Minibinder mutations against a bacterial DUF433 domain-containing protein

The target was a bacterial DUF433 domain-containing protein, or possibly one domain of it. Its binding site combined helices rich in acidic side chains with loops carrying hydrophobic residues, a serine and an arginine.

Target sequence: MAARSAAGPSLHDLASLVPEVRTVSSRAVIHSDPEILGGTPVFVGTRVPAQALIDYFEGGHSLVEFLEDFPSVKREQAIAALELAKEALLSGATASR

Starting binder, a helical design of 87 residues: SKRAVRASLAELKKERGELEAEAEKLKDPGFKKAGERLLGKFDEAIRMAEFALRTPISPAEYESFRKQYGFALYRLYLFRHETAPEQ

Folding the sequences together gives this model.
């Protein structure tokens, strides 16, 4: 079993190359308004539920198709929502279980 | 079952007609184009339902159709919510 040598470049070097995490939190990308879909979380400034992005991928569709079908959603909002979903997924898989 | 496919086909055709009328009234070019894309998805689902009524399909093919059907209706629901003016 051949494995790569340890971690490669130092973590400090890699951190300087990673784009800065936006200071914007989940609240800046997704919010709930009782007058929109009964409070279902939507992309800020739109009536499009955040769930729709995930449903598109589950349906075999691309991010490009999603953005074309929901023109009110900006690409950066969709990417930010995917980052939030990643964080939630990885946190839900942590060792407390 | 072919009964479920016939029901889905009837619903798809009904909703397609309504969607076409709704999309024709929109003025925003982005939403009009999104509506046209959605009509295309309804046409694909209708074609598949018609094929399934004339040809035996596997359980896996049937499940794929059910997902496409459900997704088309879900997109229509969202489209209406995004494009409906408050009355």
């Amino acid at each position: 079993m051949a494995a790569r040598s340890a971690a490669g470049p130092s973590l400090h070097d890699l951190a300087s190359l990673v784009p800065e995490v936006r200071t914007v939190s989940s609240r800046a990308v997704i919010h709930s308004d009782p007058e929109i879909l009964g409070g279902t979380p939507v992309f800020v400034g739109t009536r499009v539920p955040a769930q729709a992005l995930i449903d598109y991928f589950e349906g075999g569709h691309s991010l490009v198709e999603f953005l074309e079908d929901f023109p009110s959603v900006k690409r950066e909002q969709a990417i930010a929502a995917l980052e939030l979903a990643k964080e939630a997924l990885l946190s839900g898989a942590t060792a407390s279980r | 079952s072919k009964r479920a496919v016939r029901a889905s086909l009837a619903e798809l055709k009904k909703e397609r007609g309504e969607l076409e009328a709704e999309a024709e009234k929109l003025k925003d070019p982005g939403f009009k184009k999104a509506g046209e894309r959605l009509l295309g998805k309804f046409d694909e689902a209708i074609r598949m339902a018609e094929f399934a009524l004339r040809t035996p399909i596997s359980p896996a093919e049937y499940e794929s159709f059910r997902k496409q059907y459900g997704f088309a209706l879900y997109r229509l629901y969202l489209f209406r919510h995004e494009t409906a003016p408050e009355q």

The binder's third helix ran along the site, while its second helix met the target between E65 and P71. All structures and effects described here were computed rather than measured, with each effect judged by how a predicted interface scored.

The first mutation was E82->Q, in the binder's third helix, where the glutamate lay against target V48 and hydrogen-bonded to target S72. The predicted effect was strongly positive, and Q82 was carried forward. Glutamine kept those contacts, reached target F70 and hydrogen-bonded to the backbone of target D69. Elsewhere, binder R75 gained bonds to target H61 and E65, while binder Y77 left target L37. The amide probably helped because it can donate a hydrogen bond to a backbone carbonyl, which a carboxylate cannot.

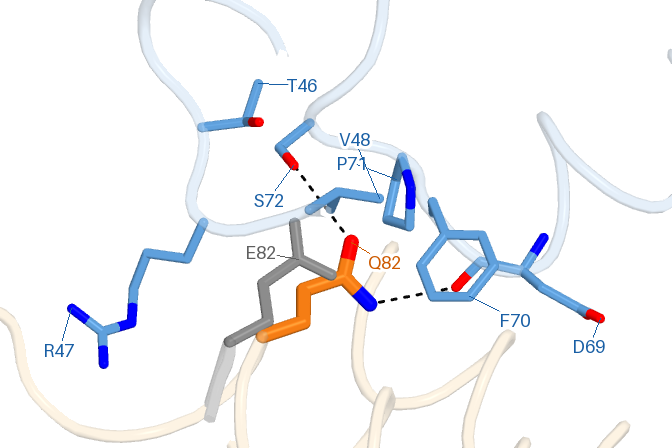
E82->Q, with the old side chain in gray, the new one in orange and target residues, including V48, D69, F70 and S72, in blue. Throughout, dashed lines are the polar contacts of just the one model drawn; the text follows the consensus of the predictions, so the two can differ.

H81->D replaced the neighboring histidine, which touched target L37 and R47 and formed hydrogen bonds with the latter. The mutant was inferior by the score and was dropped. Aspartate made a salt bridge with R47 but lost L37 and the backbone hydrogen bonding, and binder Q82 lost its hydrogen bonds too. The charge pair apparently did not make up for these losses.

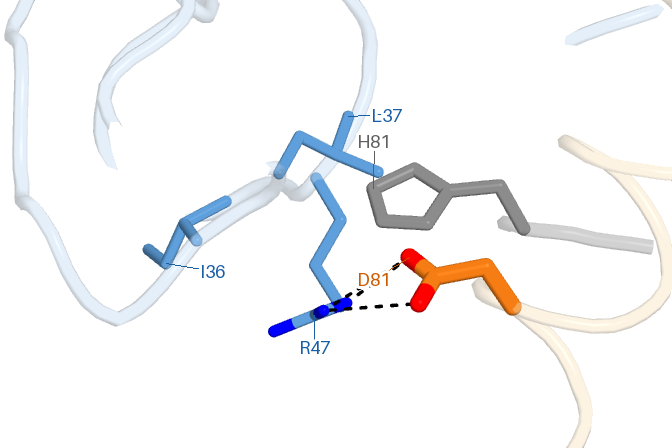
H81->D beside target I36, L37 and R47.

A72->D changed a third-helix alanine with no consistent target contact. It was computed to be favorable, so D72 joined Q82 in the best design so far. The aspartate made no steady contact either, and binder R75 lost its hydrogen bond to target Y56. The contacts did not explain the gain.

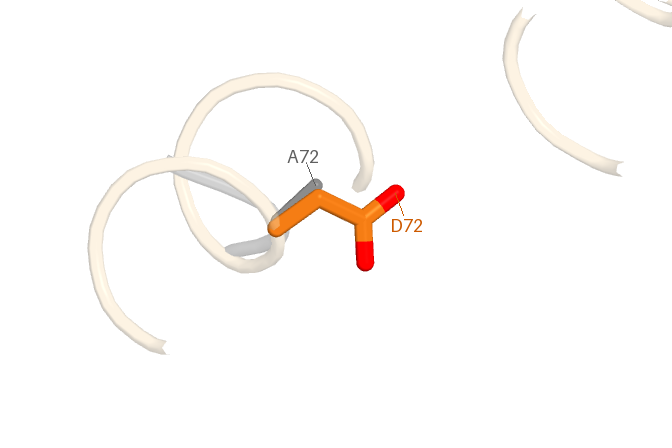
A72->D, with no target residue near enough to draw.

In the second helix, R37->V removed an arginine that rested on target E68 and formed salt bridges with E68 and D69. The score was essentially unchanged, and R37 was retained. Valine only grazed D69, and packing was lost between binder A34 and D69 and between binder F71 and target D55. The salt bridges seemed to contribute little net benefit, as is common for charge pairs exposed to water.

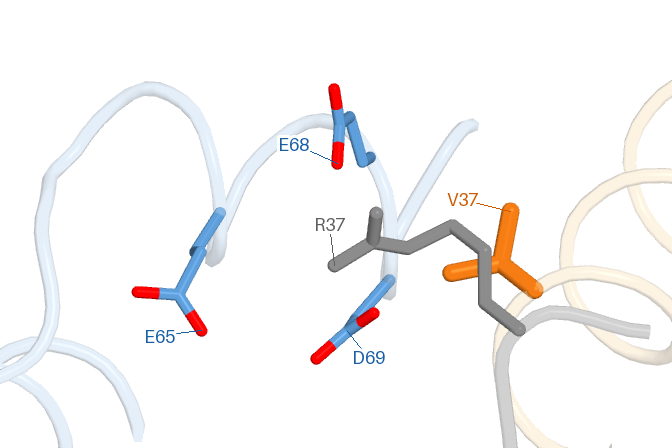
R37->V near target E65, E68 and D69.

P85->A altered the end of the third helix, where proline leaned on target R47. The predicted effect was neutral, and the mutation was not kept. Alanine barely reached R47, suggesting that this packing mattered little.

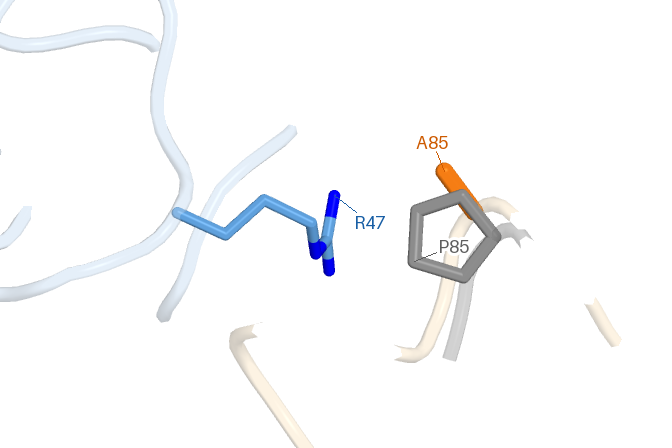
P85->A next to target R47.

A34->H put a ring in place of a second-helix methyl group that sat against target D69 and P71. It was expected to reduce affinity sharply and was discarded. Histidine contacted target D69 and F70 and hydrogen-bonded to the D69 backbone, while binder R37 gained a bond to the backbone of target E68. The P71 contact disappeared, however. Despite the new bonds, the larger residue probably spoiled a close fit between helix and target.

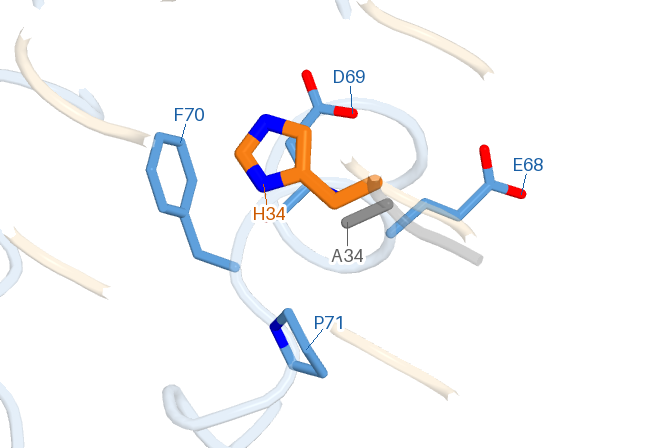
A34->H with target E68, D69, F70 and P71.

Y74->E exchanged a third-helix tyrosine that both packed against target D55 and hydrogen-bonded to it. This mutant was far inferior by the score, so Y74 stayed. Glutamate placed a negative charge close to D55. Repulsion and the loss of the ring's contacts likely outweighed the return of contacts between binder R75 and target Y56, and between binder Y77 and target L37.

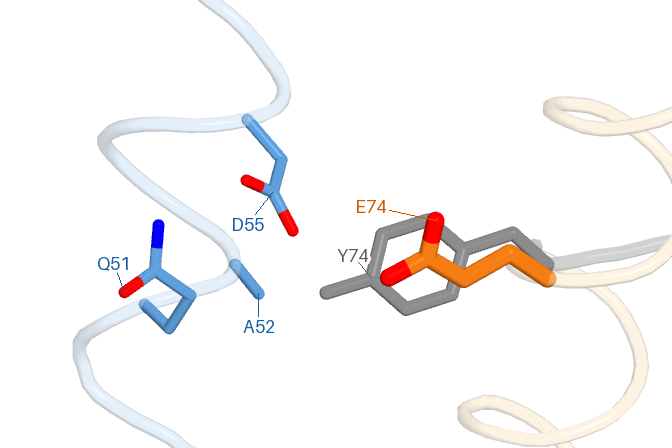
Y74->E alongside target Q51, A52 and D55.

Q82->F replaced the glutamine that touched target V48 and F70 and hydrogen-bonded to target S72 and the D69 backbone. The change was computed to be highly unfavorable and was not adopted. Phenylalanine lay against target R47 and V48 with none of those hydrogen bonds. Hydrophobic packing, it appeared, could not substitute for the amide's polar contacts.

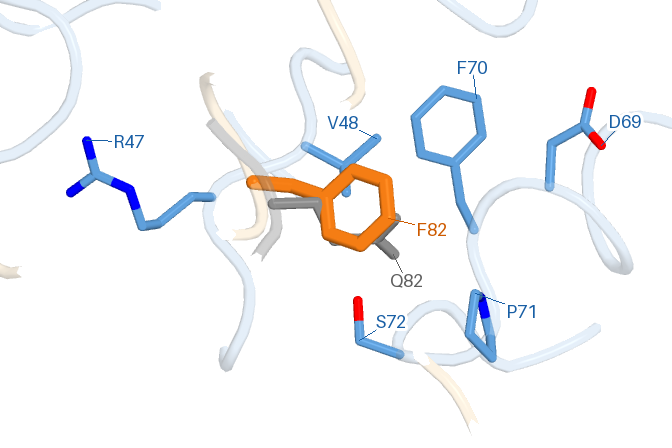
Q82->F among target R47, V48, D69, F70 and S72.

R75->N shortened a third-helix arginine that hydrogen-bonded to target H61 and formed salt bridges with target E65 and D69. Its predicted effect was strongly negative, and R75 remained. Asparagine packed against and hydrogen-bonded to target Y56 instead. Binder K41 picked up a salt bridge with D69, and binder F71 lost contact with target D55. The short, neutral side chain presumably lacked the reach and charge to engage the acidic pair.

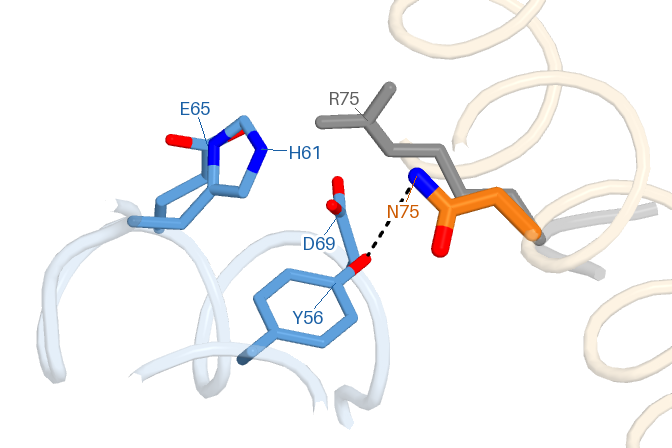
R75->N with target Y56, H61, E65 and D69.

Y74->R put a positive charge in place of the tyrosine that lay on and hydrogen-bonded to target D55. Affinity was expected to fall, and the mutant was set aside. Arginine packed against D55 and formed a salt bridge with it, but binder F71 lost its own D55 contact. A complementary charge cost less than glutamate had, yet the rigid ring and hydroxyl of tyrosine seemed to fit better than either.

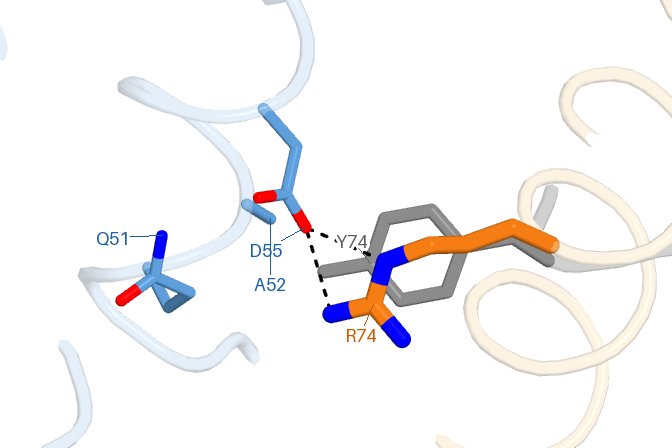
Y74->R near target Q51, A52 and D55.

A49->G removed a second-helix methyl group that had no stable contact with the target. The mutant scored about level with the best design so far and was not kept. Glycine made no steady contact either, and any cost of its flexibility to the helix did not register.

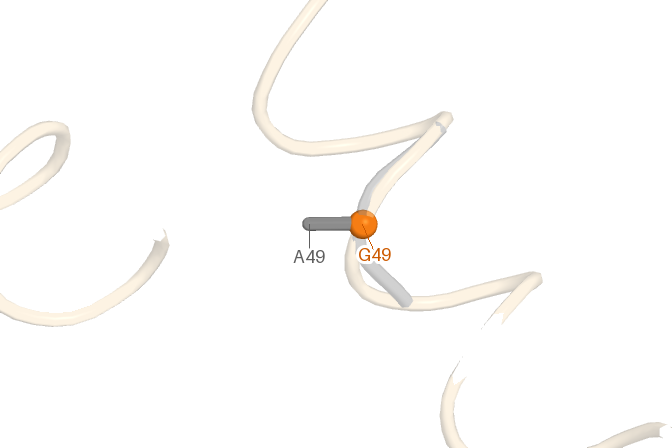
A49->G, with no target residue within drawing distance.

A34->R introduced a long, positive side chain where alanine met target D69 and P71. It was computed to be very unfavorable, and A34 stayed. The binder could not be placed on the target with confidence, so its contacts were unknown. Taken with the histidine result, this suggested that space was limiting here, even for a charge that complemented the nearby acids.

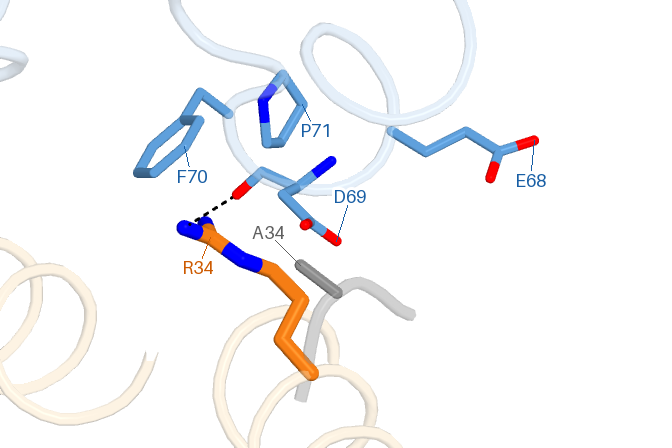
A34->R beside target E68, D69, F70 and P71.

R37->E reversed the charge of the arginine paired with target E68 and D69. By the score the mutant was greatly inferior, and it was dropped. Glutamate sat close to both acids, binder K41 gained a salt bridge with D69, and binder P85 lost contact with target R47. Since valine had been tolerated, repulsion was a likelier cause than the missing arginine.

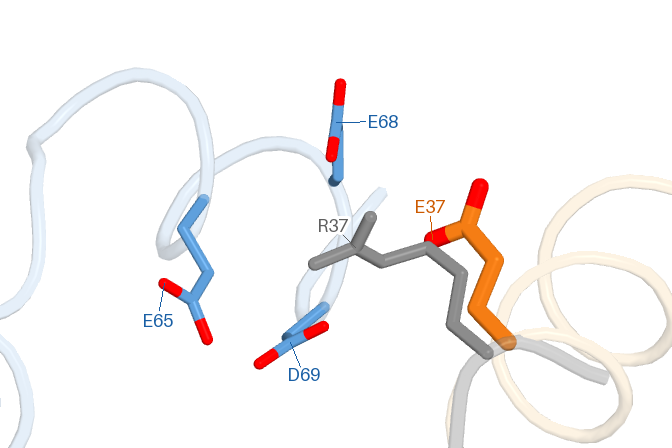
R37->E with target E65, E68 and D69.

F71->D swapped out a third-helix phenylalanine nestled against target D55, Y56 and H61. A large reduction in affinity was expected, so F71 was retained. No reliable binding arrangement emerged. Aspartate plausibly both removed the aromatic packing and brought a negative charge toward D55.

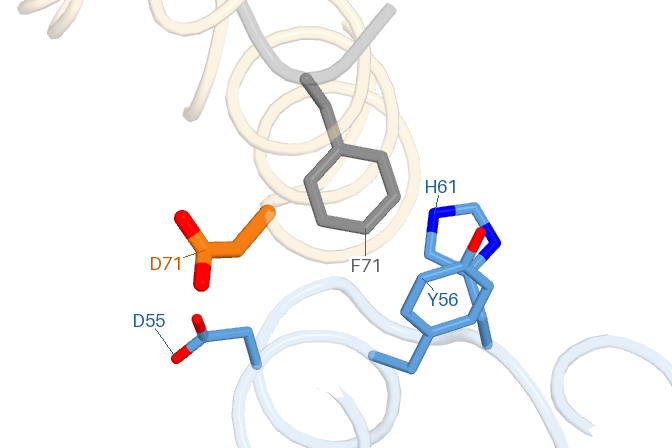
F71->D, overlaid on the earlier design's pose, with target D55, Y56 and H61.

R75->K substituted lysine for the arginine bonded to target H61, E65 and D69. The predicted effect was large and negative, and the mutation was rejected. The modelled complex was too uncertain for contacts to be read. Positive charge alone was apparently insufficient, perhaps because arginine's broad guanidinium group can span partners that lysine's amine cannot.

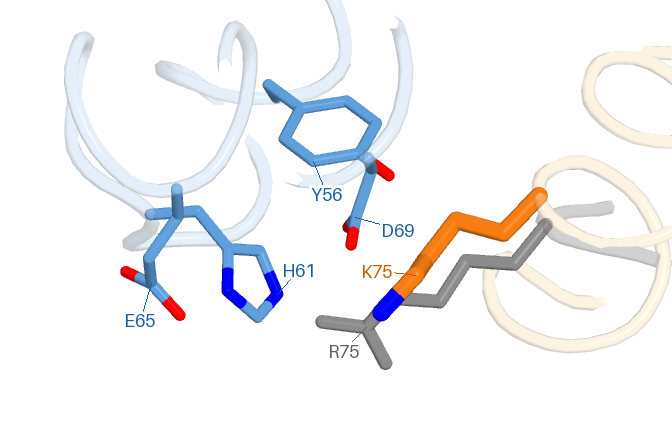
R75->K near target Y56, H61, E65 and D69.

H81->N placed a small amide where histidine touched target L37 and R47 and hydrogen-bonded to the side chain and backbone of R47. It was expected to enhance affinity, and N81 joined D72 and Q82 in the best design so far. Asparagine kept only the L37 packing and the hydrogen bond from its own backbone to R47, so its contacts did not readily explain the gain. The contrast with the similarly sized aspartate suggested that a neutral side chain suited this spot.

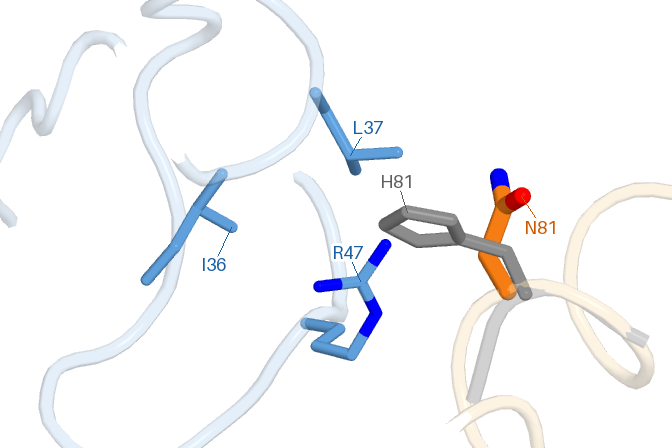
H81->N alongside target I36, L37 and R47.

R75->D put an acid in place of the arginine that linked target H61, E65 and D69. This was computed to be strongly unfavorable, and R75 again remained. The prediction gave no dependable placement for the binder. Aspartate would probably have lost the arginine's bonds and been repelled by E65 and D69 as well.

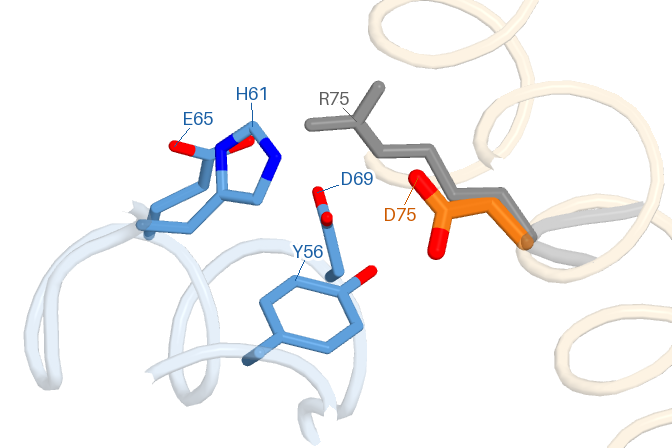
R75->D, overlaid on the earlier design's pose, with target Y56, H61, E65 and D69.

Q82->I replaced a glutamine that by then packed against target V48, F70 and S72 and hydrogen-bonded to the S72 side chain and the backbones of target D69 and S72. The mutant scored far below the best design so far and was discarded. Isoleucine touched target R47, V48 and F70, and its backbone bonded to R47. As with phenylalanine, losing the amide's hydrogen bonds was the likely cost.

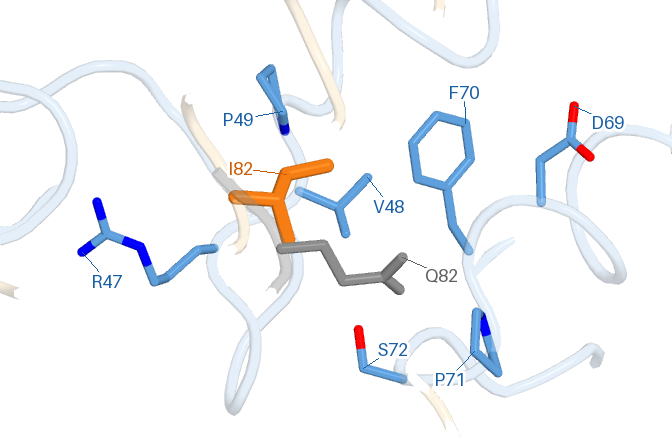
Q82->I among target R47, V48, D69, F70 and S72.

A21->V enlarged a first-helix alanine that had no persistent target contact. No appreciable effect was predicted, and A21 stayed. Valine also made no steady contact, consistent with this helix lying outside the interface.

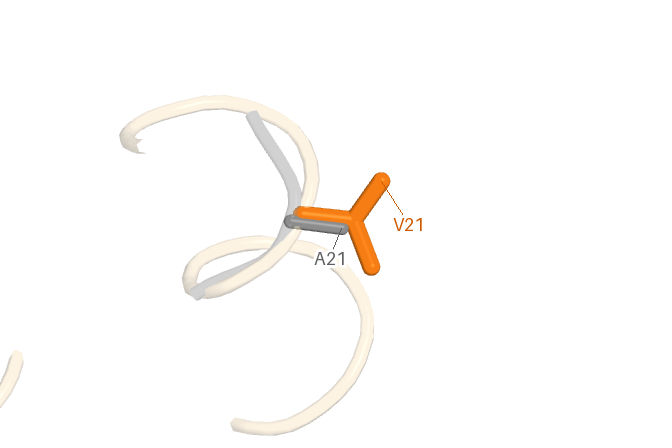
A21->V, with no target residue close enough to show.

The best design overall combined E82->Q, A72->D and H81->N. It was far superior to the start by the score, and its interface was predicted with confidence.

Final sequence: SKRAVRASLAELKKERGELEAEAEKLKDPGFKKAGERLLGKFDEAIRMAEFALRTPISPAEYESFRKQYGFDLYRLYLFRNQTAPEQ

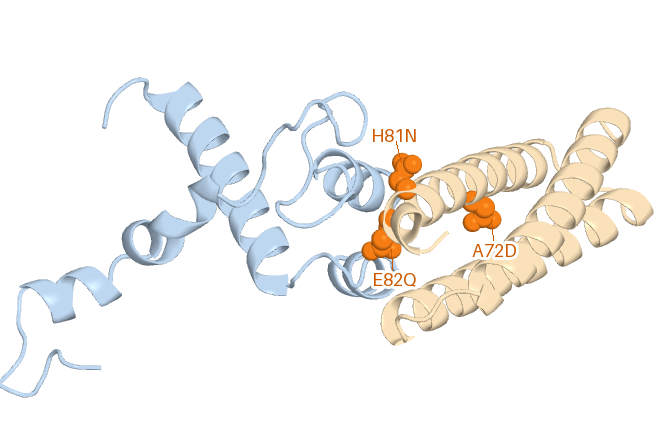
The whole final complex, with the target in pale blue, the binder in pale orange and side chains that differ from the start as orange spheres.

The predictions favored an interface carried mainly by the binder's third helix. They preferred aromatic F71 against target D55, Y56 and H61, Y74 on target D55, and specifically arginine at binder position 75 to join target H61, E65 and D69. Toward the target's loops they favored neutral amides, with binder N81 beside target L37 and R47, and binder Q82 hydrogen-bonding to target S72 and the D69 backbone. Binder L78 packed against target P49, A52 and F70 but was never varied, and binder D72 helped for no evident reason. On the second helix, a small residue at position 34 was preferred, while position 37 accepted arginine or valine.

The predictions disfavored acids at binder positions 37, 71, 74, 75, 81 and 82, bulk at 34, hydrophobic replacements at 82, and lysine or asparagine at 75. They also went against trading the existing fit at 74 or 81 for a new salt bridge.